Target: UPF0102 protein GGQ98_001328, from Alphaproteobacteria.

Target sequence: MKRQAAERHGRRAERIAALWLKLKGYRILGQRIRTPAGEIDIVARRGRLLAFVEVKARNSDLDASAALEPARLRRVTRAANLVLGRYIAGCDGARIDALVISKGRLPRHFEGVVDGDWA

Starting nanobody, numbered sequentially along the chain: QVQLVESGGGLVQAGGSLRLSCAASGFIGSGYYMAWFRRAPGKEREFVAAINWDGSIIFYTDSVKGRFTISRDHAKNTVSLQMNSLRPEDTAVYYCATFRIGLGYFYWGQGTRVTVSA

Co-folded model of the target and the binder:
């Protein structure tokens, strides 16, 4: 079934993303965290900053601003709100990031892609 | 430009109760949590409880579950922490905080001292 191949492709991209974050000094707190509002790809922290990271895998290079739709950002934010208490200890900041994995290019990490007040 | 002022701290015997309050001035939108943290002598500041805008999401650290209740009053722009069955290990300076996911930092109050005697 084609679902197995797509899932393995997404898992590879998430492994690359986690490694990239570790190289940038993040500690990975969780991966593929399931919530009633959806799945969070990576939960990580750097020092006292908590980051909820959405991973996007692309076959061709595209603008990262085009890689995450507003509806997807809302779902990730809702999911993050549901699990915040699990990860907030020891942190004094929290944000939503995007990490784009493209063939033939280094990962592109976009910090703080959600910066408005929305419910 | 958010300012937070805590009140209600004091001395209480073990098993007793205290109610902390935190008044917020400035804009706090629907994406913001109000929260309590505490710092015990010789320890780092630790999370206690948080409540979102409409109260639909509430978190407590494990050591206070069933004893502490966080609540929010939008009309007064305040958050409260009802602390029951207090223990000596609850002794700390309690800090009010507000934040939203995406902001990248927290706003903090000055703190109010709670002392629980044996």
């Amino acid at each position: 079934m084609k679902r197995q191949a797509a899932e393995r492709h997404g898992r590879r991209a998430e492994r690359i993303a986690a490694l990239w974050l570790k190289l940038k000094g993040y500690r990975i707190l969780g991966q593929r965290i399931r919530t009633p509002a959806g799945e969070i790809d990576i939960v990580a922290r750097r020092g006292r900053l908590l980051a909820f990271v959405e991973v996007k895998a692309r076959n061709s290079d595209l603008d990262a601003s085009a890689a995450l739709e507003p509806a997807r950002l809302r779902r990730v934010t809702r999911a993050a709100n549901l699990v915040l208490g699990r990860y907030i200890a020891g942190c004094d900041g929290a944000r939503i990031d995007a990490l784009v994995i493209s063939k033939g290019r280094l990962p592109r990490h976009f910090e703080g892609v959600v910066d408005g007040d929305w419910a | 430009q958010v300012q937070l002022v805590e009140s209600g701290g004091g001395l209480v015997q073990a098993g007793g109760s205290l109610r902390l309050s935190c008044a917020a001035s400035g804009f706090i939108g629907s994406g913001y949590y109000m929260a309590w943290f505490r710092r015990a002598p010789g320890k780092e500041r630790e999370f206690v409880a948080a409540i979102n805008w409409d109260g639909s999401i509430i978190f407590y650290t494990d050591s206070v579950k069933g004893r502490f209740t966080i609540s929010r009053d939008h009309a007064k722009n305040t958050v409260s922490l009802q602390m029951n069955s207090l223990r000596p290990e609850d002794t700390a300076v309690y800090y009010c905080a507000t934040f939203r996911i995406g902001l990248g930092y927290f706003y903090w109050g000055q703190g109010t001292r709670v002392t629980v005697s044996a």

All structures and binding effects were computed rather than measured.

## G102Y

G102, in the binder's CDR3, made a backbone-to-backbone hydrogen bond with target A94. Tyrosine here sharply reduced predicted binding, and the starting design remained the incumbent. The mutant could not be placed reliably on the target, probably because a ring did not fit where the two backbones met.

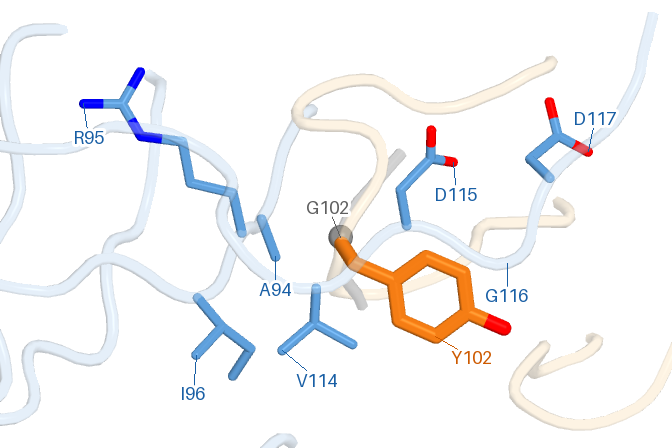
G102Y near target A94, R95 and I96, with the old side chain gray, the new one orange and target residues blue. In every panel, a dashed line is a polar contact in that particular model; the discussion ignores those that don't recur across predictions.

## I57L

I57 in CDR2 only grazed target N81 and L82. The leucine mutant ranked better and became the incumbent. L57 rested against N81, suggesting that moving the side chain's branch point outward gave a closer fit to the target helix.

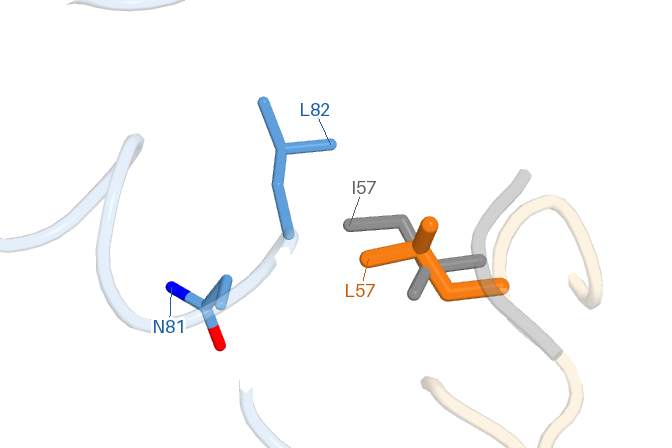
I57L beside target N81 and L82.

## L103F

L103 in CDR3 had marginal contact with target A94. Phenylalanine brought a predicted loss and was dropped. F103 lay against target R95 and G112 and formed a backbone hydrogen bond with V114, added contacts that did not explain the result.

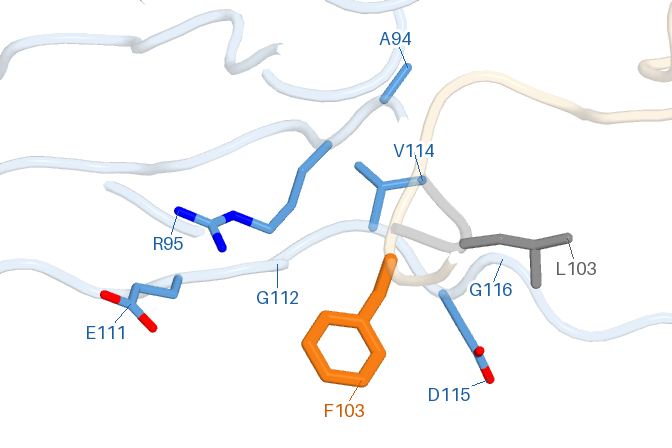
L103F with target R95, G112 and V114.

## G104S

G104 in CDR3 shared a backbone hydrogen bond with target A94. The predicted effect of serine was strongly negative. No dependable binding mode emerged, which suggested that even a small side chain crowded the target strand or disturbed a loop shape favored by glycine.

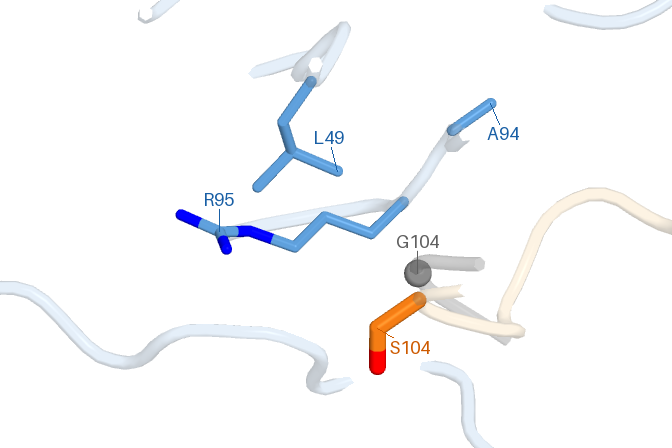
G104S near target L49, A94 and R95.

## S30R

The backbone of S30 in CDR1 was hydrogen-bonded to target D117. With arginine, predicted binding was essentially unchanged, and the incumbent was kept. R30 only brushed target A119, so the original bond seemed to contribute little.

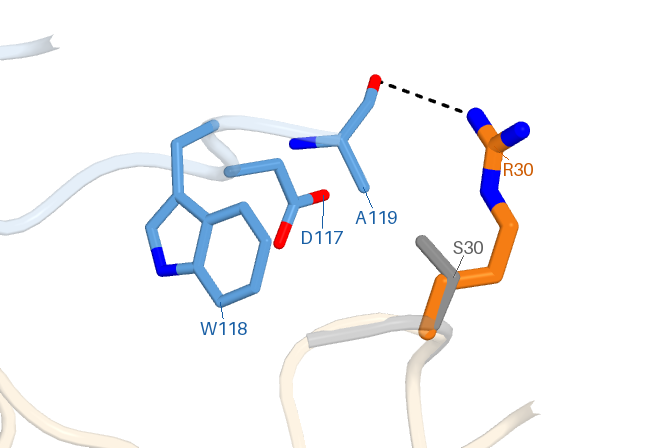
S30R alongside target D117, W118 and A119.

## F59L

F59 in CDR2 lay against L84 and G85 of the target helix. Leucine caused a large predicted loss, leaving the arrangement of the complex uncertain. A glycine such as G85 exposes a flat patch of helix, which an aromatic ring probably covered better than a shorter, branched side chain.

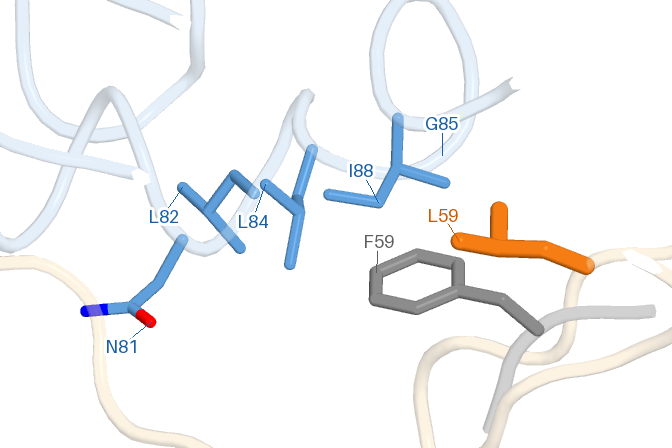
F59L with target L84, G85 and I88.

## I101L/G102R

In CDR3, I101 nestled among target F52, A80, N81, L84 and I96, while G102 bonded to the backbone of target A94. The double mutant ranked far worse than the incumbent and had no trustworthy placement. Given G102Y, losing the glycine may have been enough, but the effect of I101L could not be separated.

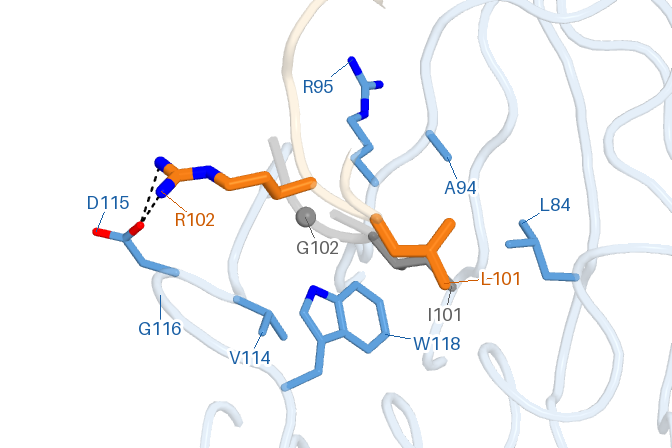
I101L/G102R near target L84, A94 and R95.

## G104D

Aspartate replaced binder G104, a backbone partner of target A94. Predicted binding was greatly reduced. D104 lacked that hydrogen bond and only skimmed target L49, D92, G93 and R95. Since neutral serine had also fared badly, the presence of a side chain was a likelier cause than charge.

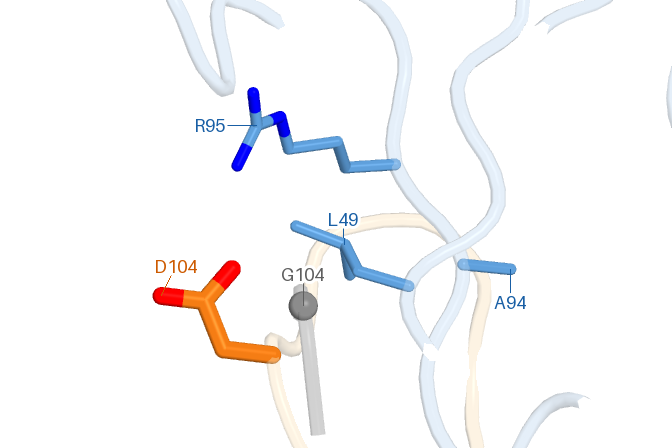
G104D beside target L49, A94 and R95.

## G104V

The same glycine, bonded to target A94, was changed to valine. This mutant ranked far worse. V104 lost the bond and made only faint contact with target L49, D92, G93 and A94, while binder I101 came away from target F52. Bulk here apparently disturbed other parts of the loop too.

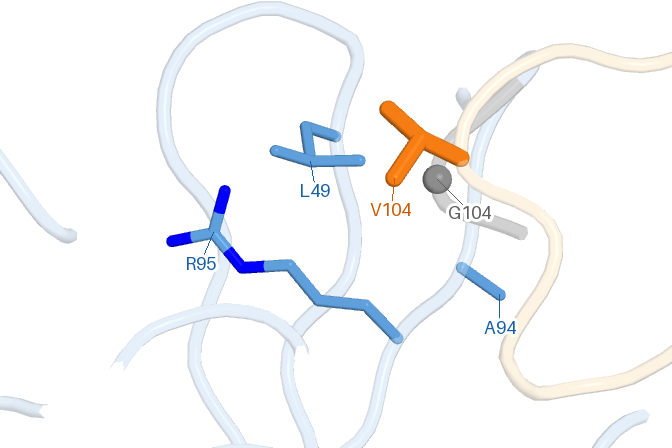
G104V beside target L49, A94 and R95.

## F106I

F106 in CDR3 covered target I88, D92 and G93 and shared a backbone hydrogen bond with D92. Isoleucine had a strongly negative predicted effect. The complex could not be modelled with confidence, suggesting that hydrophobicity alone was no substitute for the ring's reach and flat face.

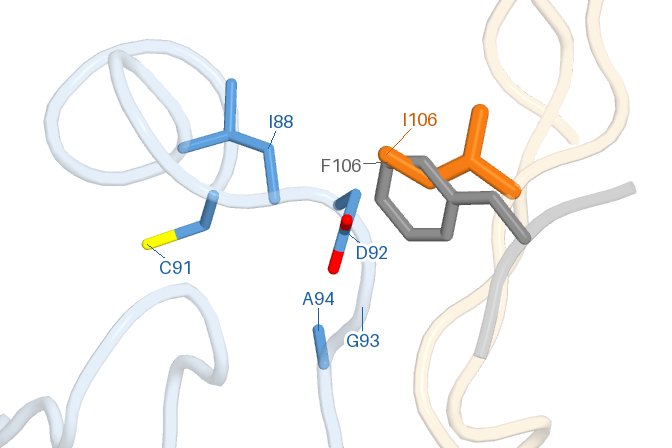
F106I with target I88, D92 and G93.

## Y33W

Y33 in CDR1 hydrogen-bonded to target N81 and leaned on N81 and L84. Tryptophan improved predicted binding, making Y33W/I57L the incumbent. W33 kept those interactions, and binder I101 gained contact with target A94, although binder L57 lost its packing against N81. The larger ring may have seated the nanobody more snugly while still offering a hydrogen-bond donor.

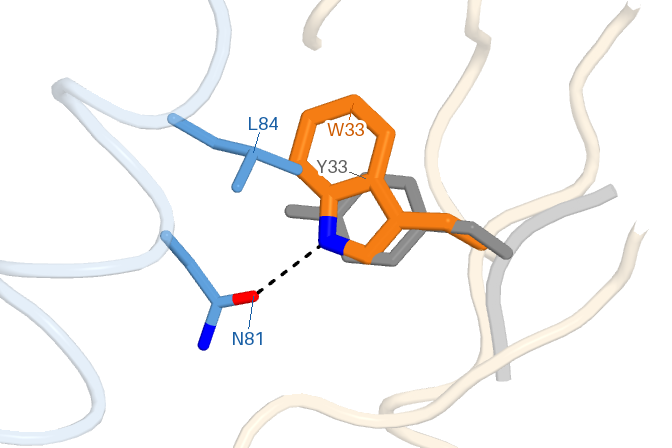
Y33W next to target N81 and L84.

## L103S

Binder L103, in light contact with target A94, was changed to serine. The predicted effect was about neutral, and the mutation was not retained. S103 grazed target A94 and G116, and binder Y105 gained contact with target D92. Leucine's hydrophobic bulk appeared dispensable.

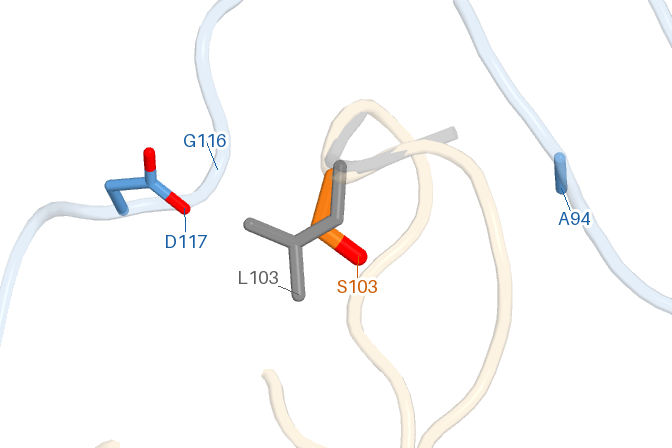
L103S near target A94, G116 and D117.

## F106K

Lysine replaced binder F106, which lay over target I88, D92 and G93. A large predicted loss followed, with no reliable docking geometry. Although lysine could in principle pair with D92, this result and F106I both pointed to a need for aromatic packing.

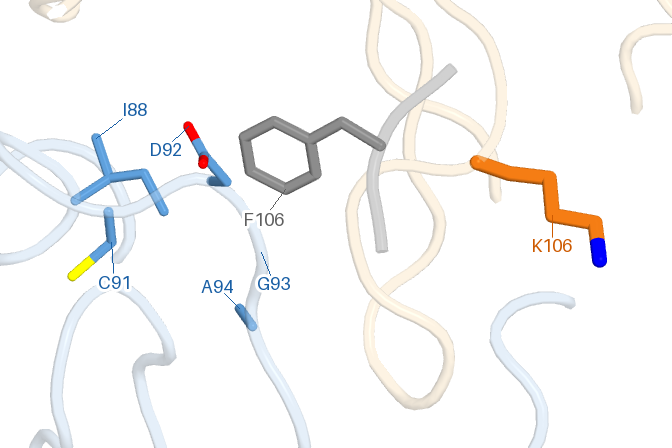
F106K with target I88, D92 and G93.

## F27Q/G104L

F27 in CDR1 rested on target A119, and G104 in CDR3 bonded to the backbone of target A94. Together the mutations greatly reduced predicted binding. Q27 had no persistent target contact, L104 merely brushed target D92 and G93, and the nanobody shifted.

Binder W33 gained contacts with target G85 and the N81 backbone, as did binder F47 with target A89. However, target R48 lost its salt bridge to binder E44 and its hydrogen bond to the binder's R45 backbone, and binder F59 left target L84. The earlier mutants at 104 made G104L the likelier cause, though F27Q was never tested alone.

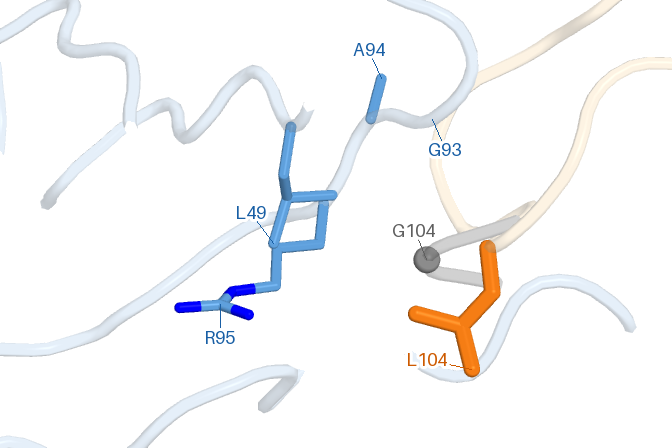
G104L near target L49, G93, A94 and R95.

## R100M

R100 in CDR3 lay against target G116 and hydrogen-bonded to its backbone. The methionine mutant ranked worse than the incumbent. M100 kept the packing but not the bond, and binder L103 also settled against G116. Nonpolar contact probably did not make up for arginine's polar end group.

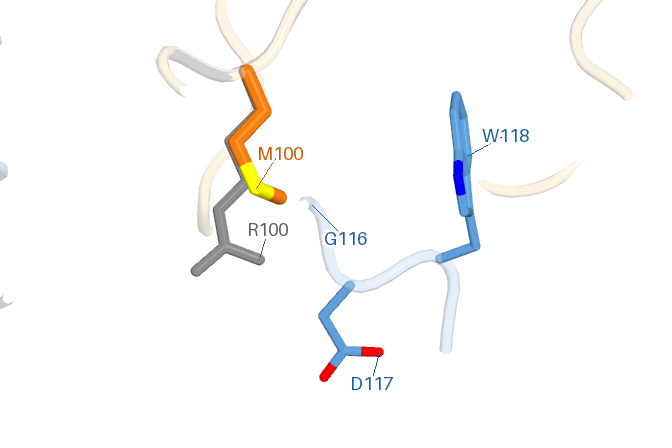
R100M alongside target G116, D117 and W118.

## N52F/L103R

N52 in CDR2 had no lasting target contact, and L103 in CDR3 scarcely reached target A94. The pair produced a predicted gain and was carried forward. Binder F52 packed against target N81, while binder R103 hydrogen-bonded to the backbone of target G112 and lay against D115.

Binder L57 regained target N81 and binder F106 reached target A94, though binder R100 lost its bond to target G116. Fuller coverage of the helix and a positive charge near D115 were both plausible contributors, but neither mutation was tested alone.

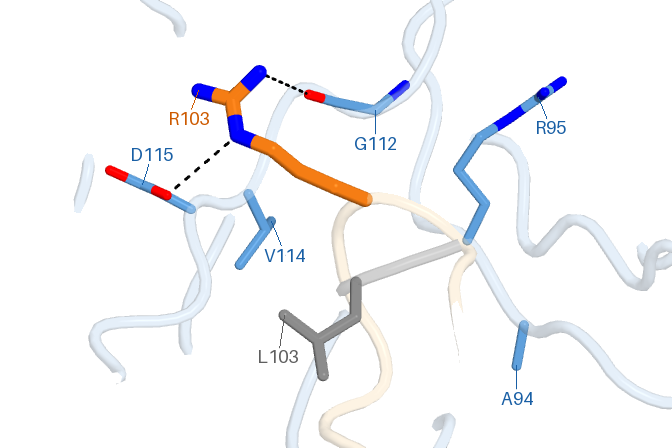
L103R with target R95, G112 and D115.

## Final design

The best design was Y33W/N52F/I57L/L103R, which ranked far better than the start and had a confidently predicted interface.

Final sequence: QVQLVESGGGLVQAGGSLRLSCAASGFIGSGYWMAWFRRAPGKEREFVAAIFWDGSLIFYTDSVKGRFTISRDHAKNTVSLQMNSLRPEDTAVYYCATFRIGRGYFYWGQGTRVTVSA

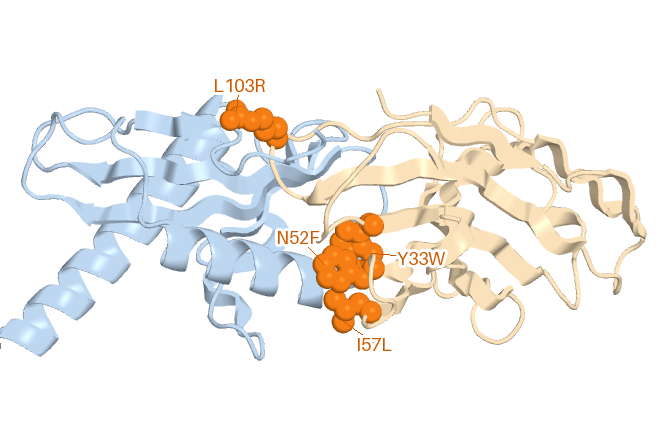
The whole final complex, with the target pale blue, the binder pale orange and the side chains of Y33W/N52F/I57L/L103R as orange spheres.

## What the predictions favored

The predictions favored a CDR3 running backbone to backbone with the target strand at A94 and I96, with glycine at binder positions 102 and 104. Nearby, I101 bridged hydrophobic residues of the target's helix and strands, although it was never varied alone. Phenylalanine was preferred at binder 106, over target I88, D92 and G93, and at binder 59, over target L84 and G85.

Around target N81 and L84, the preferred binder residues were tryptophan at 33 and leucine at 57. Phenylalanine at 52 and arginine at 103 were supported only as a pair. Arginine outranked methionine at 100, while arginine at 30 and serine at 103 made little difference.

The changes to avoid were adding a side chain at 102 or 104, giving up the ring at 59 or 106, and placing phenylalanine at 103, where extra contacts came with reduced predicted binding.